The target is a helix-turn-helix domain protein from Oscillospiraceae.

Target sequence: MKEVKSNVITGKEFKEIREYKGLSLRDVAKFCDVSPQLIGQIEQGKKYFTENNYQQIIDAMNLATVAKASGELEKHKGIKLTTNK

Starting nanobody, numbered sequentially along the chain: QVQLVESGGGLVQAGGSLRLSCAASESISSFYAMGWFRQAPGPEREFVATILIGSGFTYYRNSVKGRFTISRDNAKNTVYLQMNNMKPEDTAVYYCAATRDKILRPPSFFDYWGQGTQVTVSS

Predicted structure:
Amino acid sequence: MKEVKSNVITGKEFKEIREYKGLSLRDVAKFCDVSPQLIGQIEQGKKYFTENNYQQIIDAMNLATVAKASGELEKHKGIKLTTNK
Amino acid sequence: QVQLVESGGGLVQAGGSLRLSCAASESISSFYAMGWFRQAPGPEREFVATILIGSGFTYYRNSVKGRFTISRDNAKNTVYLQMNNMKPEDTAVYYCAATRDKILRPPSFFDYWGQGTQVTVSS
Repeated sequence: MKEVKSNVITGKEFKEIREYKGLSLRDVAKFCDVSPQLIGQIEQGKKYFTENNYQQIIDAMNLATVAKASGELEKHKGIKLTTNK
Repeated sequence: QVQLVESGGGLVQAGGSLRLSCAASESISSFYAMGWFRQAPGPEREFVATILIGSGFTYYRNSVKGRFTISRDNAKNTVYLQMNNMKPEDTAVYYCAATRDKILRPPSFFDYWGQGTQVTVSS
């Protein structure tokens, strides 16, 4: 039987997915408050995803993916994620 | 089985407005993301807007930013696309889409799709 994937991916898995998508650490960091340096440290296993940063970093990678596919990634400056109620 | 049903499409004059609705057959809180795509004759289906359901974060294609607004009403299981200052280049079939996957995968990004609604902007 096929196991259900974990809700949380590791830093190593994150790196693999990011690189497969052709995204730099800076590309991801454009969509969150976490520095590219910290994301890189998480990927290397020197730091870990926390409850406070995990979802933000995953959402940032997804938004960077959409921006890249739309040809709009280079036009983004670092912007905060915006919530709608 | 998930069903997404678009409504609100039609004919509009350039500079006018339309609001599209996408009603889901189940609670939209079960999805990670919902969004709108469009397809004009010839070109591939292109991304328009997305909303991350849990966080409420939104992202827009640059050519519609400032003119279009994606929003949601969790109580009605509905996502909206408010389209203002419409241009002939916005003419397309608009599709609502949704996914439960927390990793968006190009080129389609989403797993569930509506039937589409035609939007035509006359000059």

Every structure and outcome here is a computed prediction, with no measurement behind it.

The first mutant has asparagine in place of Ile103, a CDR3 residue that rests against the target's Ile17. Predicted affinity falls steeply, and the starting design remains the incumbent. The mutant cannot be placed on the target with confidence. Asparagine is close to isoleucine in size but polar, so the likely cause is an amide set against a hydrocarbon surface.

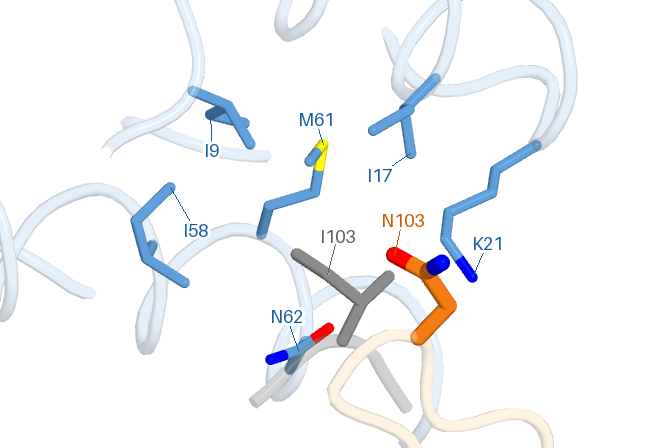
Asparagine in place of Ile103 near the target's Ile9, Ile17, Lys21 and Ile58, with the old side chain gray, the new one orange and target residues blue. The close-ups each come from a single predicted structure, whose polar contacts are dashed; the text counts only contacts that most of the models share.

Two changes come together in CDR2: asparagine in place of Phe57, which lies against the target's Leu81 and Thr83, and tyrosine in place of Thr58, which grazes its Thr82 and Asn84. The pair is predicted to be beneficial, and this mutant becomes the incumbent. Tyr58 leans on Thr83 and Asn84, Asn57 brushes the target's Asp59 and Leu63, and the binder's Gly56 loses a backbone hydrogen bond to Asn84. The new ring may take over from the old one along the target's tail, though neither change can be credited separately.

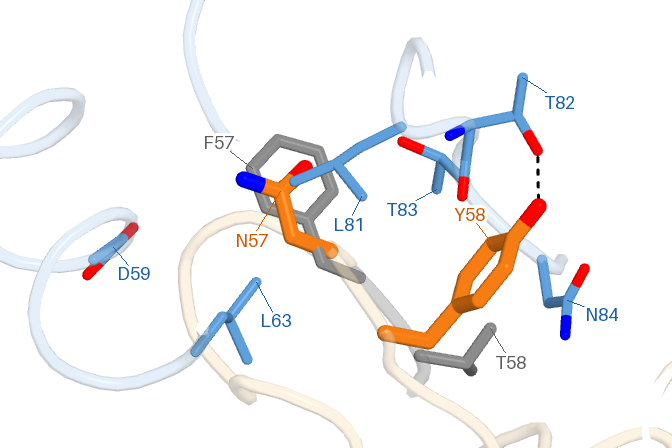
Asparagine in place of Phe57 and tyrosine in place of Thr58, with the target's Asp59, Leu63 and Leu81 through Asn84.

Glycine in place of Tyr58 then removes the ring that meets the target's Thr83 and Asn84. The mutant ranks worse. Gly58 makes a backbone hydrogen bond to the target's Thr82, but the binder's Tyr59 loses its hydrogen bond to Glu72, and its Phe109 leaves Val66. A more flexible backbone may position the neighboring residues less well.

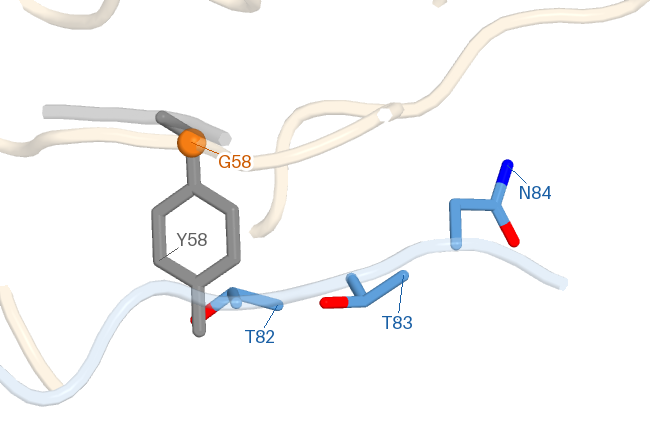
Glycine in place of Tyr58, beside the target's Thr82, Thr83 and Asn84.

In CDR1, glutamine goes in place of Tyr32, which both lies against and hydrogen-bonds to the target's Asp59 and Asn62. The change is predicted to be strongly deleterious, and no reliable binding mode emerges. Glutamine can form hydrogen bonds too, so the inference is that the rigid ring matters, providing contact surface while holding its hydroxyl in position.

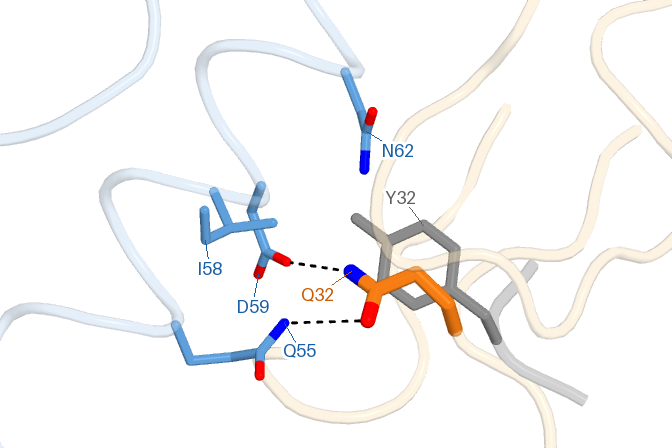
Glutamine in place of Tyr32, among the target's Gln55, Ile58, Asp59 and Asn62.

The next mutant has leucine in place of Ile103, the partner of the target's Ile17, and tyrosine in place of Phe110, a CDR3 residue with no lasting contact. Predicted affinity rises, and both changes are carried forward. Leu103 reaches the target's Ile9 and Ile58 as well as Ile17, and its backbone hydrogen-bonds to Lys21, while Tyr110 only skims Val66. The binder's Pro106 trades the target's Thr65 for Tyr20, its Leu104 loses a backbone hydrogen bond to Asn62, and its Phe109 leaves Val66. A better fit of leucine to the isoleucine cluster is plausible, but the tyrosine may contribute.

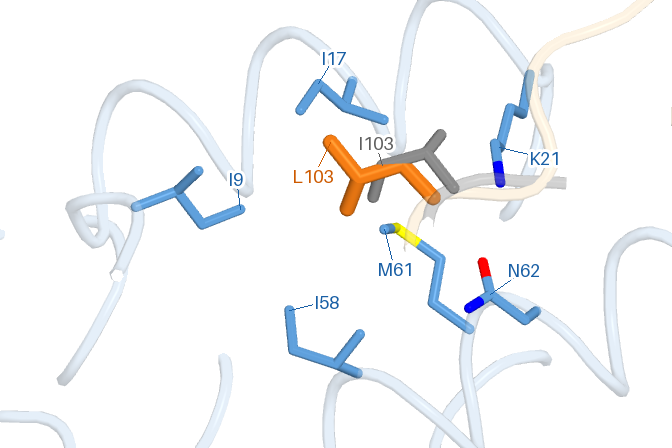
Leucine in place of Ile103, with the target's Ile9, Ile17, Lys21, Ile58, Met61 and Asn62.

Tryptophan in place of Asn57 is combined with aspartate in place of Tyr110. Both old residues make only light contact, the first with the target's Asp59 and Leu63 and the second with its Val66. This mutant ranks far worse and yields no trustworthy complex. The indole may crowd CDR2, or the carboxylate may be poorly accommodated near the nonpolar valine; the two effects cannot be separated.

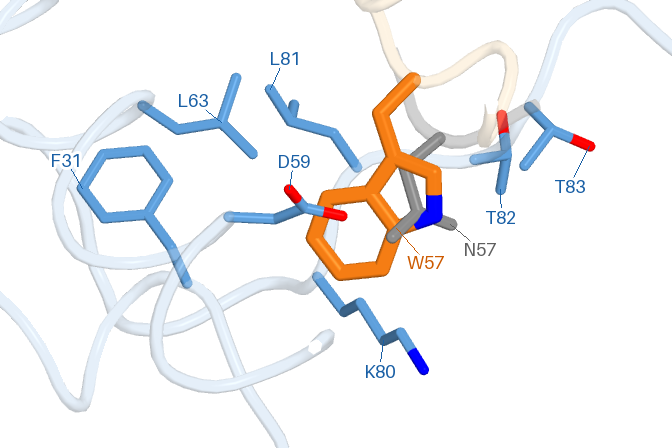
Tryptophan in place of Asn57, with the target's Phe31, Asp59, Leu63 and Lys80 through Thr83.

Another mutant carries serine in place of Tyr32 and glycine in place of Ser55 in CDR2. Both old side chains hydrogen-bond to the target's Asp59, and the tyrosine also engages its Asn62. Predicted affinity falls sharply, leaving the binder's position uncertain. Serine probably cannot reach as far as tyrosine, and glycine has no hydroxyl, so the pair would strip the aspartate of partners. Losing the ring might alone suffice, as the glutamine mutant suggests.

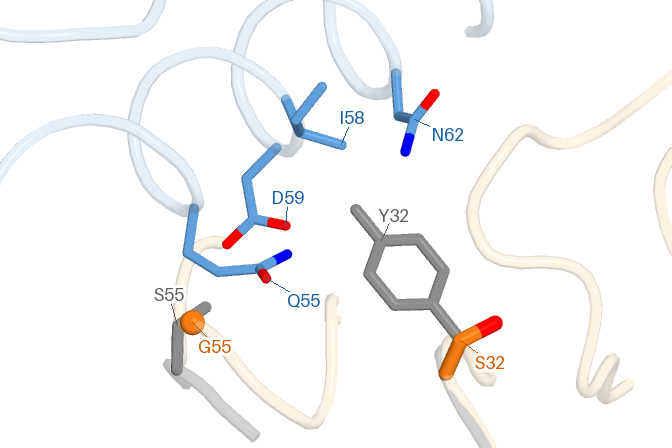
Serine in place of Tyr32 and glycine in place of Ser55, overlaid on the incumbent's pose near the target's Gln55, Ile58, Asp59 and Asn62.

Lysine in place of Ser55 comes with histidine in place of Asn57, altering a hydrogen-bond partner of the target's Asp59 and a light contact with its Asp59 and Leu63. Together they are predicted to be highly deleterious. Lys55 lies against the target's Gln55 without pairing with the aspartate, and His57 merely grazes Asp59. The binder's framework Asn62 also loses side-on contact with the target's Glu72. Lysine may be too long to replace serine's close hydrogen bond, although histidine could share the blame.

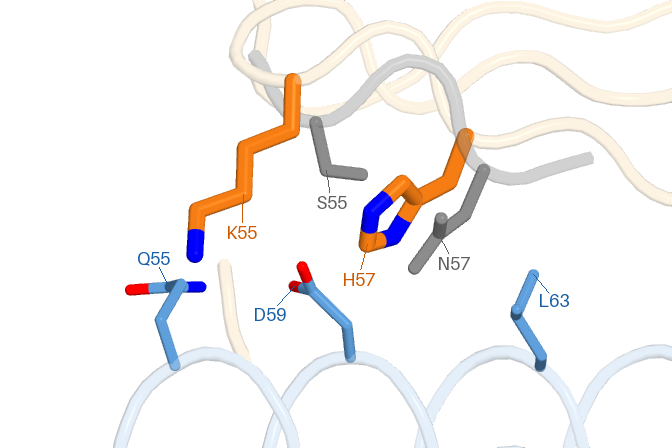
Lysine in place of Ser55 and histidine in place of Asn57, near the target's Gln55, Asp59 and Leu63.

In CDR3, tryptophan is tried in place of Leu104, which sits against the target's Asn62. The mutant ranks far worse. Trp104 keeps that contact, reaches the target's Val66 and makes a backbone hydrogen bond to its Lys21. However, the binder's Leu103 loses its own bond to Lys21, and Phe109 comes away from the target's Thr65 and Ala69. The large ring seems to win its contacts by displacing the rest of the loop.

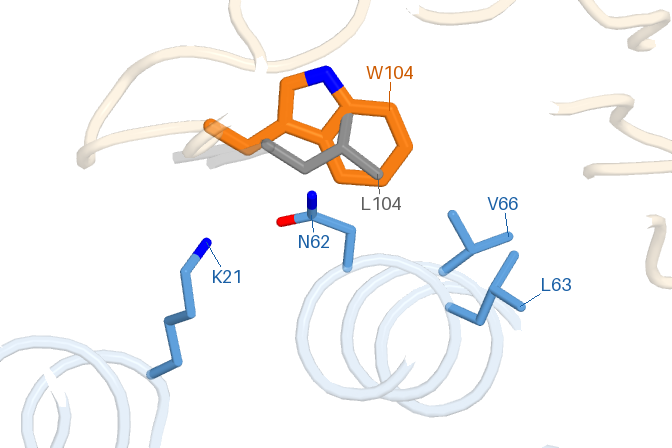
Tryptophan in place of Leu104, with the old binder overlaid on the new pose beside the target's Lys21, Asn62, Leu63 and Val66.

Valine in place of Ser108 alters a CDR3 residue that makes no consistent contact with the target. Predicted affinity drops a long way. Valine makes none either, yet the binder's Leu103 loses its hydrogen bond to the target's Lys21, and Phe109 leaves Ala69. Direct contacts do not explain this; a β-branched side chain may disturb the loop's shape.

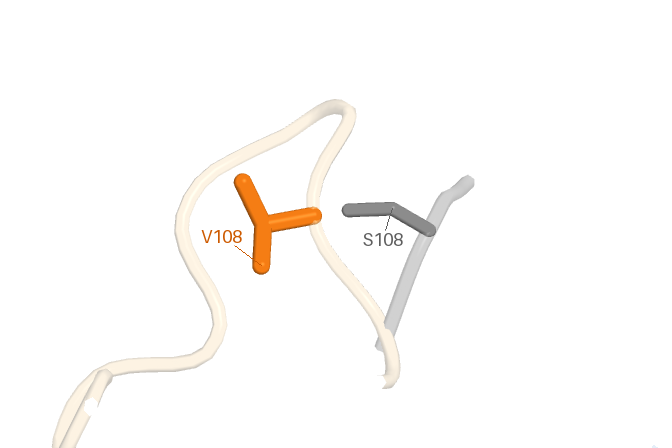
Valine in place of Ser108, with the old binder overlaid on the new pose and no target residue near enough to draw.

Aspartate in place of Leu104 puts a charge where leucine meets the target's Asn62. The prediction is strongly deleterious, with no dependable arrangement of the two chains. Burying a carboxylate is probably costly here. Taken with the tryptophan mutant, this suggests a site suited to a nonpolar side chain of moderate size.

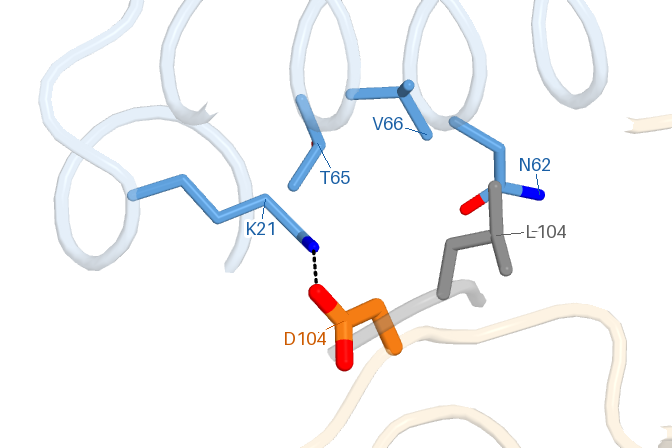
Aspartate in place of Leu104, with the target's Lys21, Asn62, Thr65 and Val66.

A further mutant has only aspartate in place of Ser55, whose hydrogen bond goes to the target's Asp59. It ranks far below the incumbent and has no well-defined placement. A donor has become an acid facing another acid, so the lost bond and charge repulsion are the likely causes.

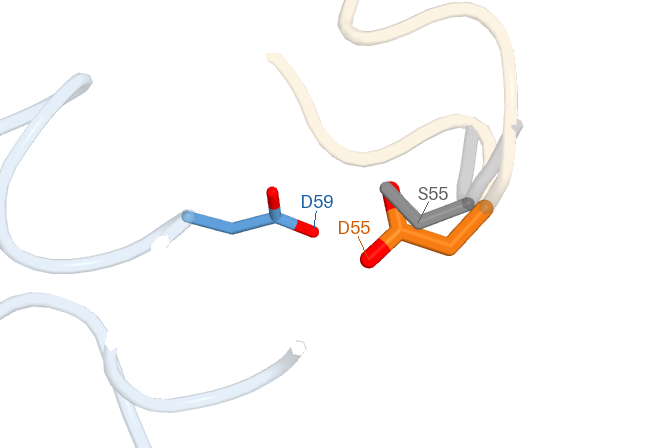
Aspartate in place of Ser55, overlaid on the incumbent's pose next to the target's Asp59.

Serine in place of Asn57 accompanies glycine in place of Leu103. The asparagine brushes the target's Asp59 and Leu63, while the leucine nestles among its Ile9, Ile17 and Ile58 and bonds through the backbone to Lys21. Predicted affinity falls heavily, and the complex cannot be modelled with confidence. The serine's effect is unknown, but emptying the hydrophobic site is the likelier cause, consistent with the earlier asparagine at position 103.

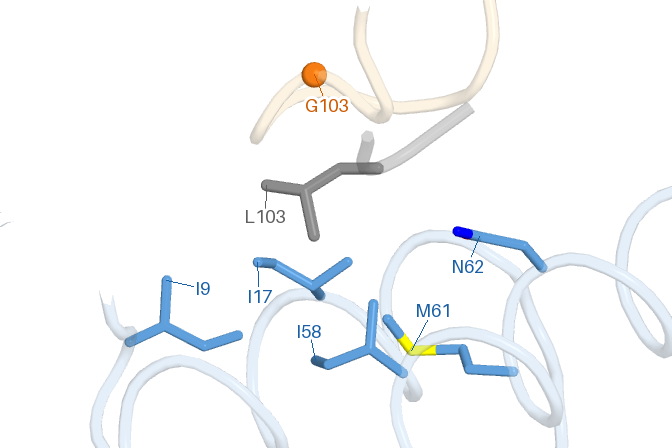
Glycine in place of Leu103, overlaid on the incumbent's pose among the target's Ile9, Ile17, Ile58, Met61 and Asn62.

Leucine in place of Phe109 shrinks a CDR3 side chain that lies on the target's Thr65 and Ala69. The change is predicted to be beneficial, and the mutant becomes the incumbent. Leu109 touches the same residues only lightly, while the binder's Tyr59 loses its hydrogen bond to the target's Glu72 and its Asn62 loses side-on contact there. The contacts do not account for the gain, though a smaller side chain may let the loop settle more easily.

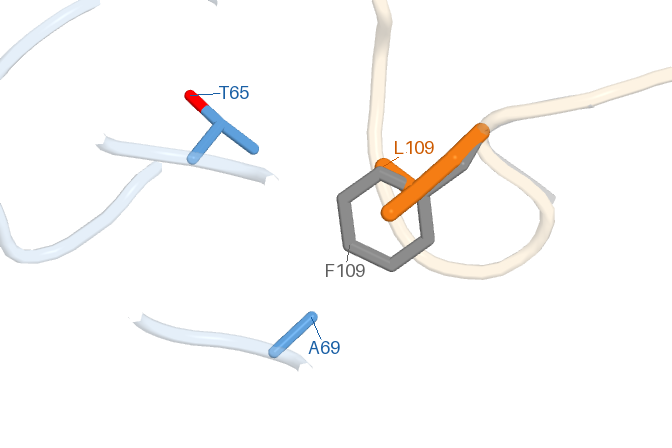
Leucine in place of Phe109, with the old binder overlaid on the new pose near the target's Thr65 and Ala69.

Arginine in place of Asn57 lengthens a side chain that just reaches the target's Asp59 and Leu63. This mutant ranks better and takes over as incumbent. Arg57 lies along the target's Gln56 and Asp59 and forms a salt bridge with the aspartate. The binder's Ser55 regains a hydrogen bond to Asp59 that had lapsed, while Tyr32 keeps its bond but no longer presses against that residue. Since this change is made alone, the gain belongs to arginine, probably because it has both the reach and the charge to pair with the acid.

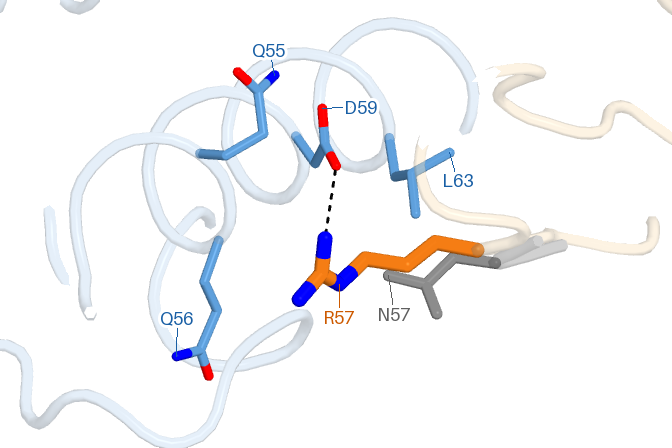
Arginine in place of Asn57, with the target's Gln55, Gln56, Asp59 and Leu63.

Alanine in place of Gly54 in CDR2 is paired with serine in place of Asp111 in CDR3; neither old residue regularly touches the target. Predicted affinity falls. The new residues also stay clear, but CDR3 contacts shift: Leu103 and Pro106 lose their hold on the target's Lys21, while Leu104 gains a backbone hydrogen bond to its Asn62 and Pro106 meets its Thr65. An indirect effect on loop shape from either change is possible.

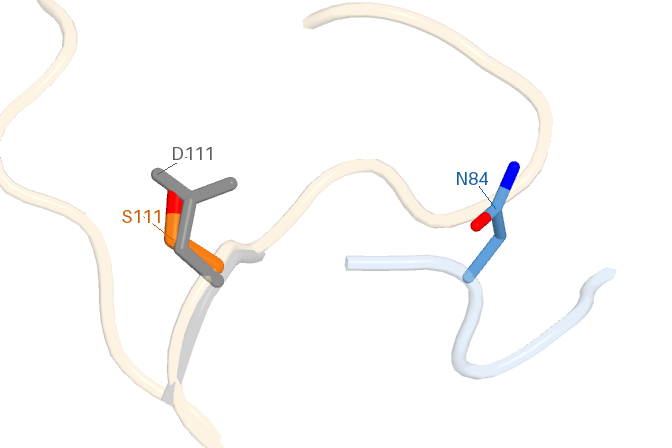
Serine in place of Asp111, with the target's Asn84.

Histidine goes in place of Tyr58, which by now only grazes the target's Leu63. The change is predicted to be neutral, and tyrosine stays. His58 makes the same faint contact, while the binder's Leu103 and Leu109 settle against the target's Ile58 and Thr65, respectively. Either ring seems adequate at this peripheral position, where glycine earlier carried a cost.

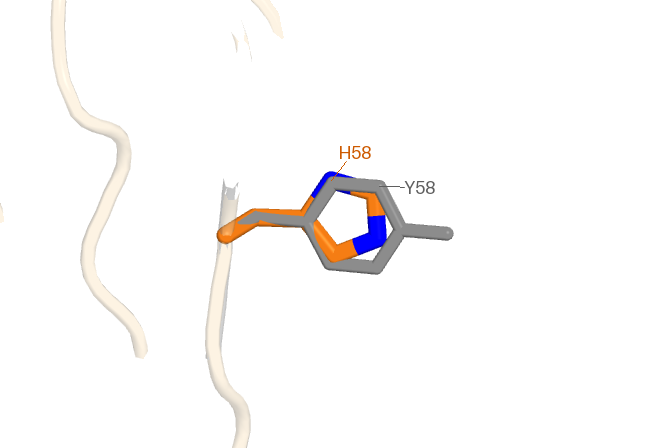
Histidine in place of Tyr58, with no target residue close enough to show.

Leucine in place of Pro107 changes a CDR3 residue with no persistent target contact. The mutant ranks far worse. Leu107 does not engage the target either. The binder's Leu104 gains a backbone hydrogen bond to the target's Asn62, but Arg57 loses its salt bridge, Leu103 its bond to Lys21, and the framework's Phe47 its contact with Ser70. Proline probably restrains the loop in a shape on which the wider interface depends.

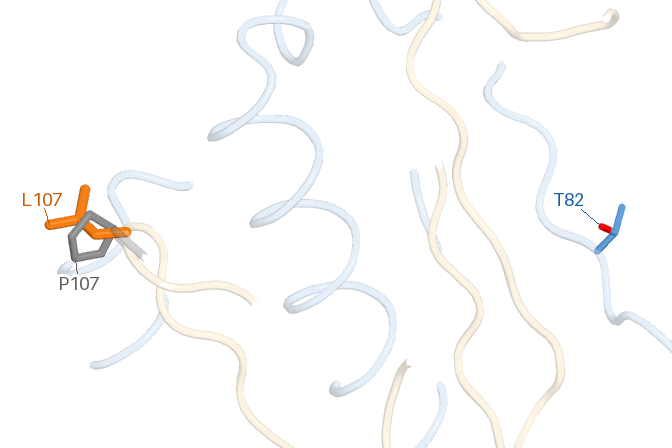
Leucine in place of Pro107, with the target's Thr82.

The best design overall is the incumbent established by arginine at position 57. It also carries Tyr58, Leu103, Leu109 and Tyr110, ranks far better than the start, and has a confidently predicted interface.

Final sequence: QVQLVESGGGLVQAGGSLRLSCAASESISSFYAMGWFRQAPGPEREFVATILIGSGRYYYRNSVKGRFTISRDNAKNTVYLQMNNMKPEDTAVYYCAATRDKLLRPPSLYDYWGQGTQVTVSS

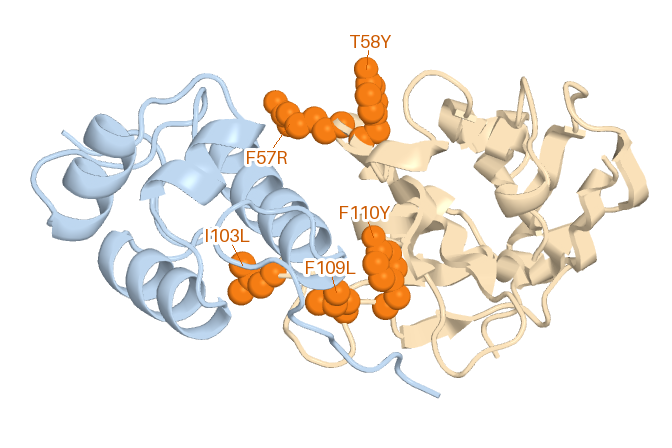
The final complex, with the target pale blue, the binder pale orange and the side chains that differ from the start as orange spheres.

The predictions favor a binder that surrounds the target's helical Asp59 with complementary partners: tyrosine at position 32, which also bonds to the target's Asn62, a short hydroxyl at 55 and arginine at 57. In CDR3 they favor a branched hydrophobe at 103 against the target's Ile17, with its backbone bonded to Lys21, and leucine at 104 against the target's Asn62. Leucine is preferred to phenylalanine at 109, and either tyrosine or histidine serves at 58.

Other modelled contacts come from binder residues that were never varied. Phe47, Leu52 and Tyr59 cover a largely nonpolar surface including the target's Phe31, Leu63, Val66 and Ala67, and Pro106 rests on its Tyr20 and Lys21. The binder's Lys102 makes a backbone hydrogen bond to the target's Asn62, while the binder's Tyr59, Arg61 and Asn62 meet the target's Glu72.

The predictions argue against losing the ring at 32, placing an acid at 55, making 103 polar, putting an acid or a bulky ring at 104, or using glycine at 58. They also favor keeping Pro107 and Ser108, which appear to support the binding loop without touching the target themselves.